# Reading a Nanobody Interface on the Molybdopterin Synthase Sulfur Carrier Subunit

The surface covered here is a mostly greasy patch on a small bacterial protein, the sulfur carrier subunit of molybdopterin synthase. Side chains from neighboring strands form its floor, and two loop stretches border it, one of them close to the protein's C-terminal tail. The binder is a nanobody, a single antibody domain that reaches its target through three loops: CDR1, CDR2 and CDR3.

Structures and outcomes alike are computed here, not measured, so every gain, loss or tie is an estimate.

Target sequence: MKNKVLFFGILEDIVGSKELIISESNSSDELLKNIKKQYPELENKTFQIAVNQQIINTNTTLNDGDEIALLPPFAGG

Starting nanobody sequence: EVQLVESGGGLVQTGDSLRLSCAASGSVSSDDAMAWFRQAPGKQRELVARVVYSRYIEYADFAKVRFTISRDTAKQTVYLQMSSLRPEDTAVYYCAVLKITRAYWGQGTQVTVSS

Structure prediction before any mutation:
Amino acid sequence: MKNKVLFFGILEDIVGSKELIISESNSSDELLKNIKKQYPELENKTFQIAVNQQIINTNTTLNDGDEIALLPPFAGG
Amino acid sequence: EVQLVESGGGLVQTGDSLRLSCAASGSVSSDDAMAWFRQAPGKQRELVARVVYSRYIEYADFAKVRFTISRDTAKQTVYLQMSSLRPEDTAVYYCAVLKITRAYWGQGTQVTVSS
């Protein structure tokens, strides 16, 4: 299973790339755990996650070829 | 500076549809979020939907099924298609441009849904 992960704003700067291919993750929580092992500075950042352009709020099953995006927060309010 | 003008509100019946539009003037980047919020009498302003980075969409739970947000980047315009309207959708609907450091708000457009 392979998923493209896109990084926006400060997250792109931390990772040093606009995108990575992440393998062998079956859920969004598992994917995030794997990414944070590789880039520990992400533990200190607040961001949202989108799966196939839909922002998610709960652990979500991932399928082969799903596109993931990590999105920094915006002002609101 | 960003200025926002909402349109498309009005008085409708339960079950009707409405399409709200919001045109932004000034500097809006594809990296900015454009959003719809609403405020009913006596309640706090709440998110309805937003589009970030021109493609990533978030809906409030109440909006997931009945409302659709879309963005026309060329016109710097965001739309809210509202279907199957109910009296509890009665509110002032506000357009917003959300940047990392601050938010810009429109004047709001009234949507009233009669039973």

Residues are numbered sequentially along each chain as shown, not by an antibody scheme.

On the target, F8, A50, A69 and L71 give the strand floor its apolar character, while Q48 and E67 add polar and charged points. Around it lie Q53, Q54, I55 and N57 in one loop stretch and P72, F74, A75 and G76 in the other. In the starting model, the binder's CDR2 does most of the work: Y53 and Y56 lie over the floor, V52 touches F74, R55 touches Q53, I57 pairs backbone to backbone with Q53 and I55, and E58 hydrogen-bonds to Q48. A33 in CDR1 also meets F74, and K99 in CDR3 pairs through its backbone with A75.

Each mutant below carries one change to the template, the best design so far.

## 1. D31N

Problem: Binder D31 sits in CDR1, at the edge of the interface, where it only grazes the target's F74. What happens when this acid becomes the neutral amide N?

Solution: D31N is predicted to leave binding about the same, so the template stays as it is. N31 grazes F74 just as D31 does. Losing the negative charge probably matters little because the side chain has so little contact with the target.

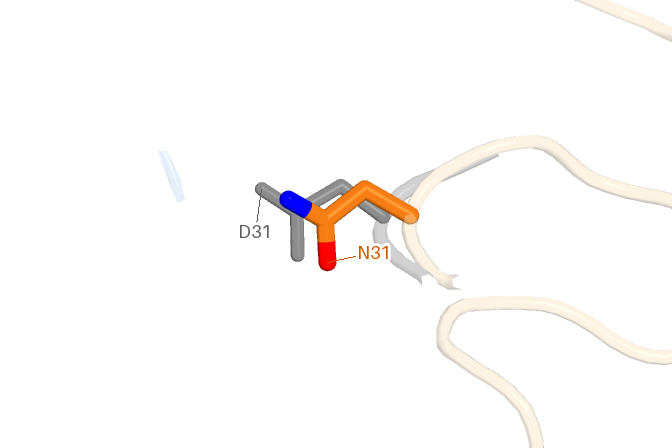
Close-up of D31N, with the old side chain gray, the new one orange and target residues in blue; none is close enough to be drawn. Here and below, any dashes link polar atoms that lie close in one sampled model; the text counts only contacts that most of the models share.

## 2. Y53W

Problem: Y53, in CDR2, lies against the target's F8, L71, P72 and F74. Can the larger aromatic W take its place?

Solution: Computed binding is essentially unchanged, and Y53 remains in the template. W53 keeps F8, L71 and P72 but no longer contacts F74. A plausible reading is that the extra aromatic surface offsets that lost contact.

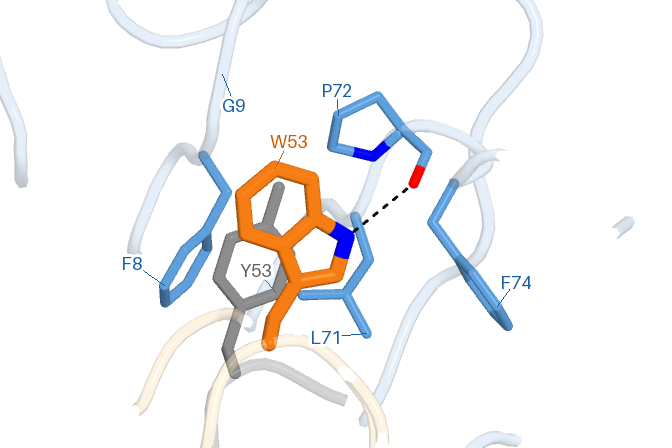
Close-up of Y53W, with target residues F8, G9, L71, P72 and F74.

## 3. Y56F

Problem: Y56 sits at the center of CDR2, over the target's F8, A50, Q53, A69 and L71. The change to F keeps the ring and removes its hydroxyl. Does the hydroxyl earn its place?

Solution: Y56F is predicted to improve binding, and it becomes the template. F56 keeps all the old contacts and adds I55, while the binder's I100, in CDR3, now meets F74. The likely reason is that a fully apolar ring suits this largely greasy floor better than one carrying a polar group.

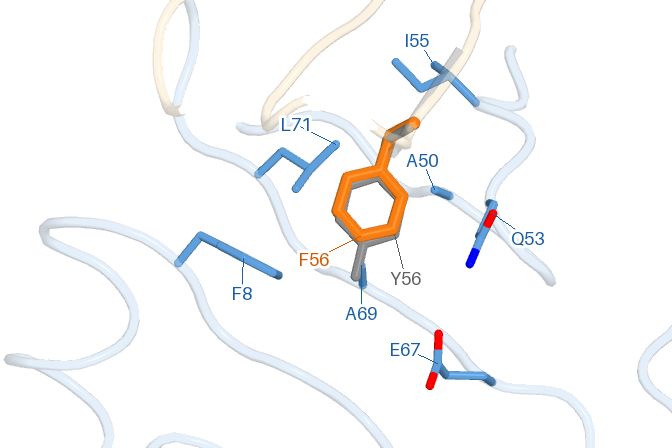
Close-up of Y56F, with target residues F8, A50, Q53, I55, E67, A69 and L71.

## 4. E58R

Problem: E58, toward the end of CDR2, hydrogen-bonds to the target's Q48 and rests on I55. What if this acid becomes the longer, positively charged R?

Solution: Computed binding goes down sharply, so E58 stays. The model finds no trustworthy placement for this mutant, which leaves no new contacts to read. The swap reverses the charge and lengthens the side chain, and either could upset the contacts with Q48 and I55.

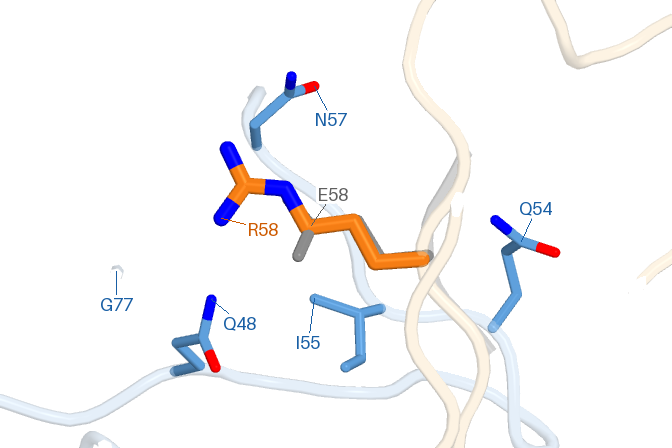
Close-up of E58R, with target residues Q48, Q54, I55, N57 and G77.

## 5. Y53F

Problem: Position 53 comes up again, with Y53 still touching the target's F8, L71, P72 and F74. This time the ring stays the same size and loses only its hydroxyl. Is that better, worse or neutral?

Solution: Y53F is predicted to improve binding, and the template now carries F53 as well as F56. The new side chain touches the same four residues. Since the contacts match, the gain may come from placing a less polar ring among apolar neighbors.

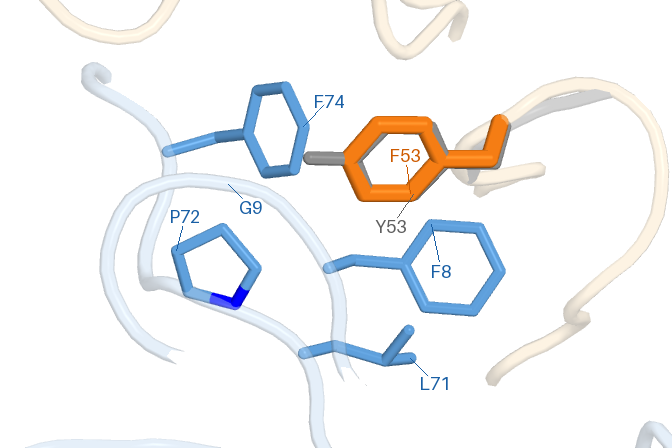
Close-up of Y53F, with target residues F8, G9, L71, P72 and F74.

## 6. V52W

Problem: V52, beside F53 in CDR2, makes a compact contact with the target's F74. Would a much bigger aromatic side chain, W, do more here?

Solution: This mutant is predicted to impair binding badly, and V52 is kept. No dependable pose emerges, so the fate of the F74 contact is unknown. The bulk of W is the likeliest culprit, as it may not fit where a small V does.

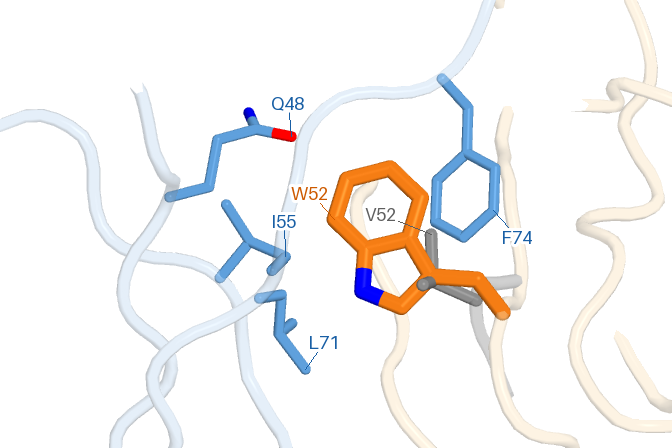
Close-up of V52W, with target residues Q48, I55, L71 and F74.

## 7. F56Y

Problem: F56 now covers the target's F8, A50, Q53, I55, A69 and L71. The change to Y restores the hydroxyl at this position, but in a template that also has F53. Does the ring still do better without it?

Solution: Computed binding goes down, though not drastically, and F56 remains. Y56 touches the same six residues, and the binder's R55 gains contact with Q53. The contact list therefore shows no loss; the cost of putting a polar group against a greasy surface is a reasonable inference, in line with the earlier Y56F result.

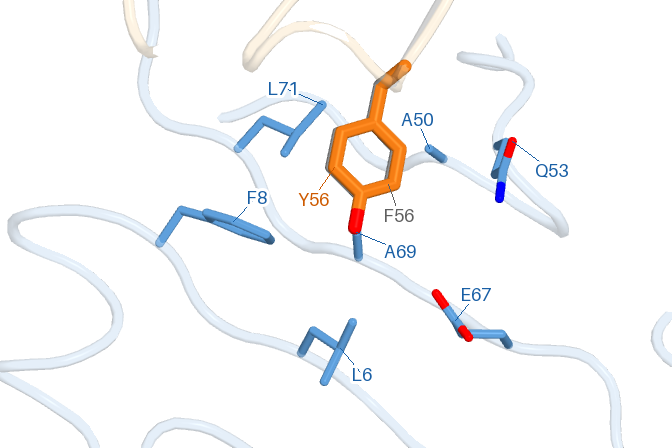
Close-up of F56Y, with target residues L6, F8, A50, Q53, E67, A69 and L71.

## 8. F56V

Problem: If an apolar side chain is what position 56 needs, could the smaller V replace F56 over the target's F8, A50, Q53, I55, A69 and L71?

Solution: Binding is predicted to be impaired by a wide margin, and the template does not change. The mutant has no pose firm enough to interpret. V is apolar but small and lacks a ring, so it probably cannot cover the area that F56 does.

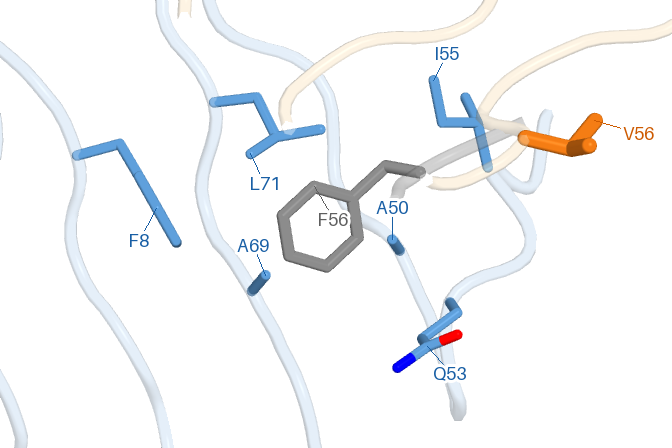
Close-up of F56V, the variant laid onto the earlier design's pose, with target residues F8, A50, Q53, I55, A69 and L71.

## 9. I57G

Problem: I57 follows F56 in CDR2, and its backbone hydrogen-bonds with the backbone of the target's Q53 and I55. G still has a backbone, so can it do the same job with no side chain?

Solution: Computed binding falls steeply, and I57 stays. The prediction offers no reliable arrangement, so whether the backbone pairing survives cannot be said. G is the most flexible residue, and it may fail to hold this stretch in the shape that pairing needs.

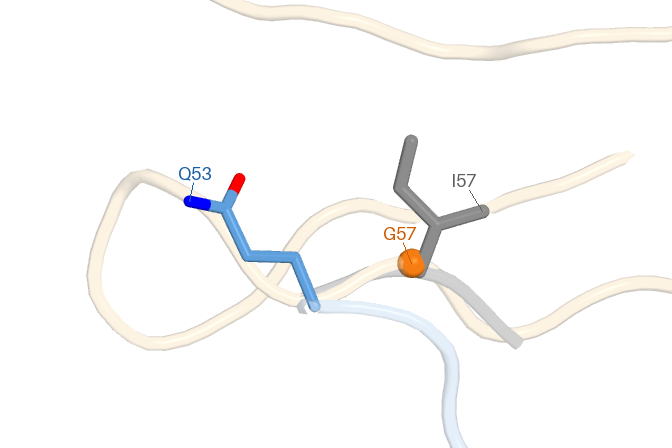
Close-up of I57G, with target residue Q53.

## 10. I57Y

Problem: The same I57, with its backbone bonds to the target's Q53 and I55, now changes to the large aromatic Y. Does a bigger side chain help or get in the way?

Solution: I57Y is predicted to improve binding, and Y57 joins the template. The backbone bonds to Q53 and I55 are the same as before, with no new contact listed. The contacts do not explain the gain; the larger aromatic side chain may help in a way they do not capture.

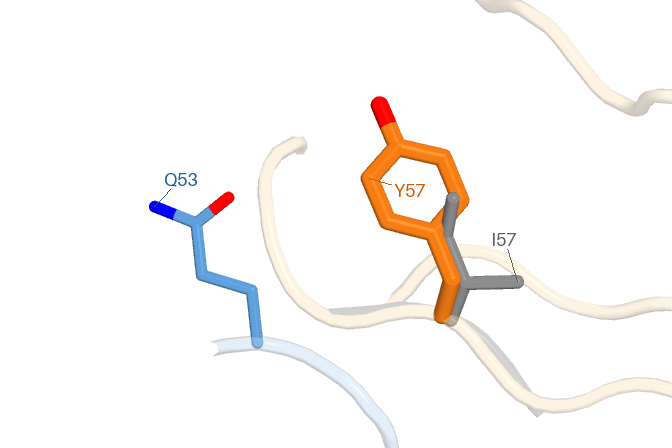
Close-up of I57Y, with target residue Q53.

## 11. Y57N

Problem: Y57 keeps the backbone pairing with the target's Q53 and I55. N is smaller and more polar, but its backbone can pair too. Is that enough?

Solution: It is not, by this estimate: computed binding drops a long way, and Y57 is retained. N57 still shows the backbone bonds to both Q53 and I55. So the pairing alone does not secure a good result, and the loss of a large, partly apolar side chain is the likely cost.

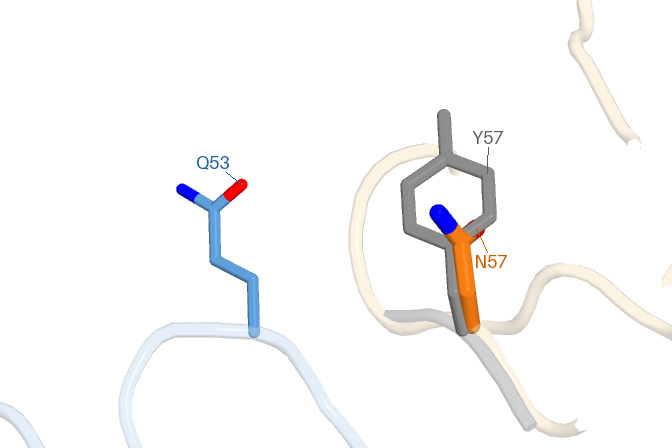
Close-up of Y57N, with target residue Q53.

## 12. F56G

Problem: F56 spans the target's F8, A50, Q53, I55, A69 and L71. What remains if its side chain is removed altogether by a change to G?

Solution: F56G is predicted to impair binding severely, so the template keeps F56. Again the model gives no pose to rely on. With no side chain, G cannot cover the apolar floor, which probably accounts for much of the loss.

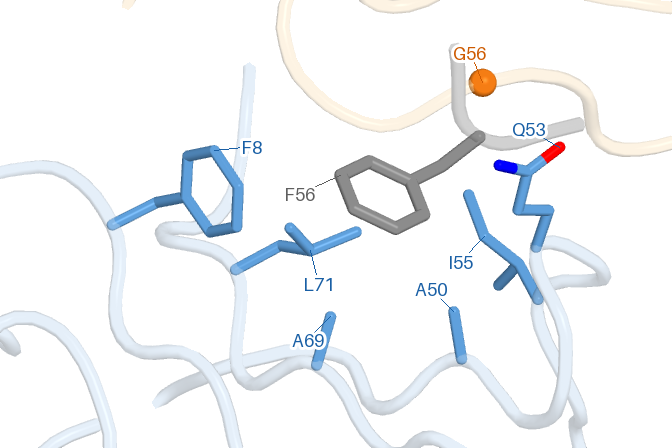
Close-up of F56G, the variant laid onto the earlier design's pose, with target residues F8, A50, Q53, I55, A69 and L71.

## 13. D31T

Problem: Back in CDR1, D31 still only brushes the target's F74. T is uncharged, like the N tried here before, but has a different shape. Is this edge position equally indifferent to it?

Solution: Computed binding goes down, and D31 stays. T31 brushes F74 much as before, and the binder's V52 even picks up a contact with L71. Nothing in these contacts explains the drop.

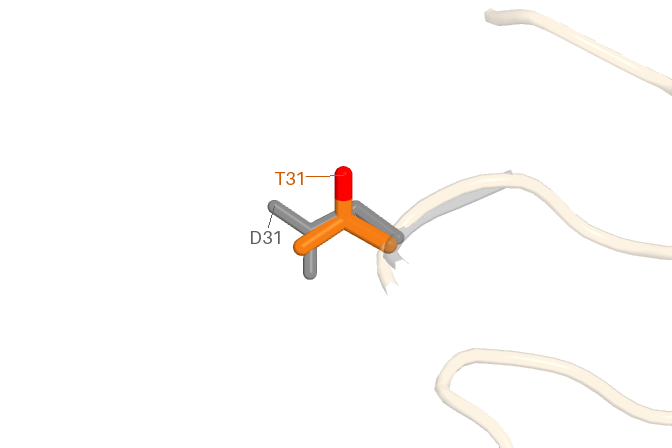
Close-up of D31T; no target residue is close enough to be drawn.

## 14. F56H

Problem: H also has an aromatic ring, but a smaller and more polar one. Can it stand in for F56 against the target's F8, A50, Q53, I55, A69 and L71?

Solution: Binding is predicted to suffer heavily, and F56 holds its place. No convincing pose comes out for H56. An aromatic ring by itself seems insufficient here, probably because this one is too polar for the greasy surroundings.

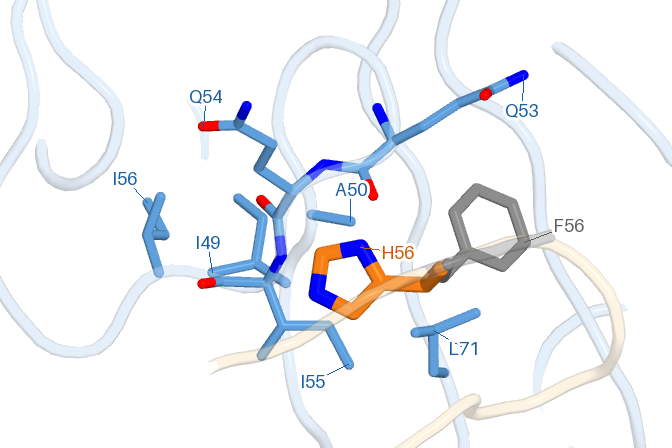
Close-up of F56H, the variant laid onto the earlier design's pose, with target residues I49, A50, Q53, Q54, I55, I56 and L71.

## 15. A103Q

Problem: A103, in CDR3, lightly touches the target's A75 and G76 near the C-terminal tail. Could the longer, polar Q reach further?

Solution: It reaches slightly further, yet computed binding goes down by a large amount, and A103 stays. Q103 adds a light touch on G77, and the binder's I100 gains a backbone-to-backbone hydrogen bond with A75. These gains do not explain the loss; the larger side chain may simply fit poorly.

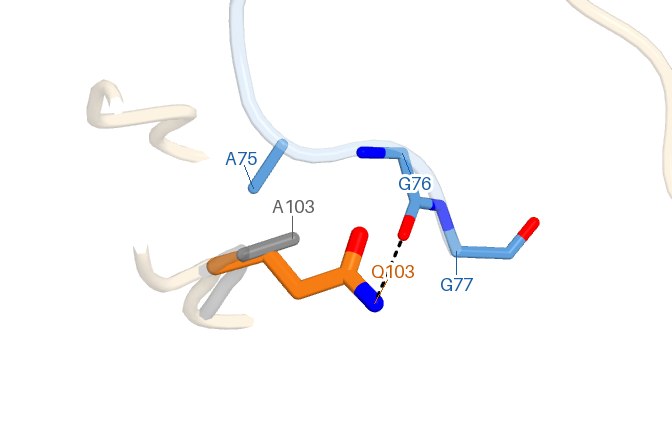
Close-up of A103Q, with target residues A75, G76 and G77.

## 16. F56K

Problem: K is long and flexible, with a positive charge at its end, and the target's E67 is not far from the floor. Can it replace F56 and its contacts with F8, A50, Q53, I55, A69 and L71?

Solution: F56K is predicted to impair binding strongly, and the template is unchanged. The model commits to no clear pose. Placing a charge against a mainly apolar surface is the probable problem.

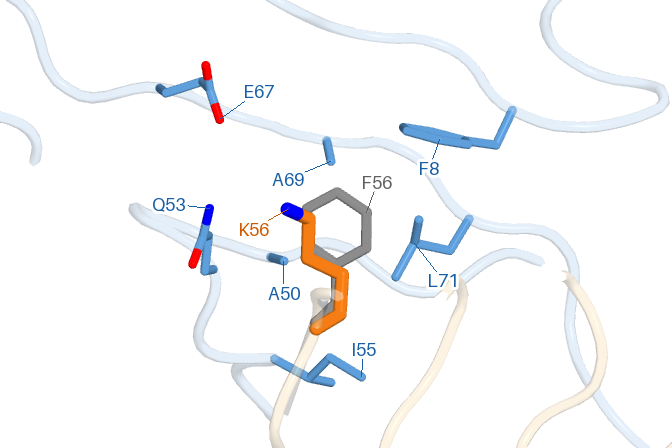
Close-up of F56K, the variant laid onto the earlier design's pose, with target residues F8, A50, Q53, I55, E67, A69 and L71.

## The best design

The best design carries Y53F, Y56F and I57Y, and its predicted binding is far better than that of the start. Its modelled interface, held with moderate confidence, also shows R55 in a salt bridge with the target's E67, V52 touching I55 as well as F74, L98 meeting A75, and I100 against P72 and F74. These extra contacts cannot be credited to any single change.

Final sequence: EVQLVESGGGLVQTGDSLRLSCAASGSVSSDDAMAWFRQAPGKQRELVARVVFSRFYEYADFAKVRFTISRDTAKQTVYLQMSSLRPEDTAVYYCAVLKITRAYWGQGTQVTVSS

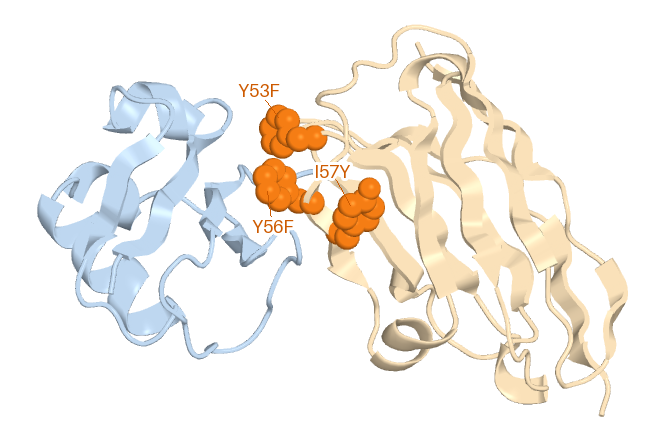
The whole final complex, target pale blue and binder pale orange, with the side chains that differ from the start as orange spheres.

## What this target wants from a binder

The predictions favor a CDR2 that lays flat, apolar rings over the strand floor. Position 56 is the most demanding: F does best, Y is somewhat worse, and V, G, H and K all fare far worse, so size, aromaticity and low polarity seem to be needed together. Position 53 is more tolerant, with Y and W about equal and F better.

At position 57, backbone pairing with Q53 and I55 is not enough. Y is favored over I, while N and G are predicted to be much poorer, which points to a sizeable side chain. Position 58 favors the acid E, which bonds to Q48, over the positively charged R. Position 52 favors the compact V over the bulky W.

Outside CDR2, the evidence is thinner. A small A at 103 is favored over Q near the tail, and D31 is matched by N but not by T, for reasons the contacts leave open. The backbone bond from K99 to A75, the contact of A33 with F74 and the salt bridge from R55 to E67 look worth preserving, though no change tests those positions directly. Above all, the predictions advise against putting polar, charged or undersized side chains over the apolar floor.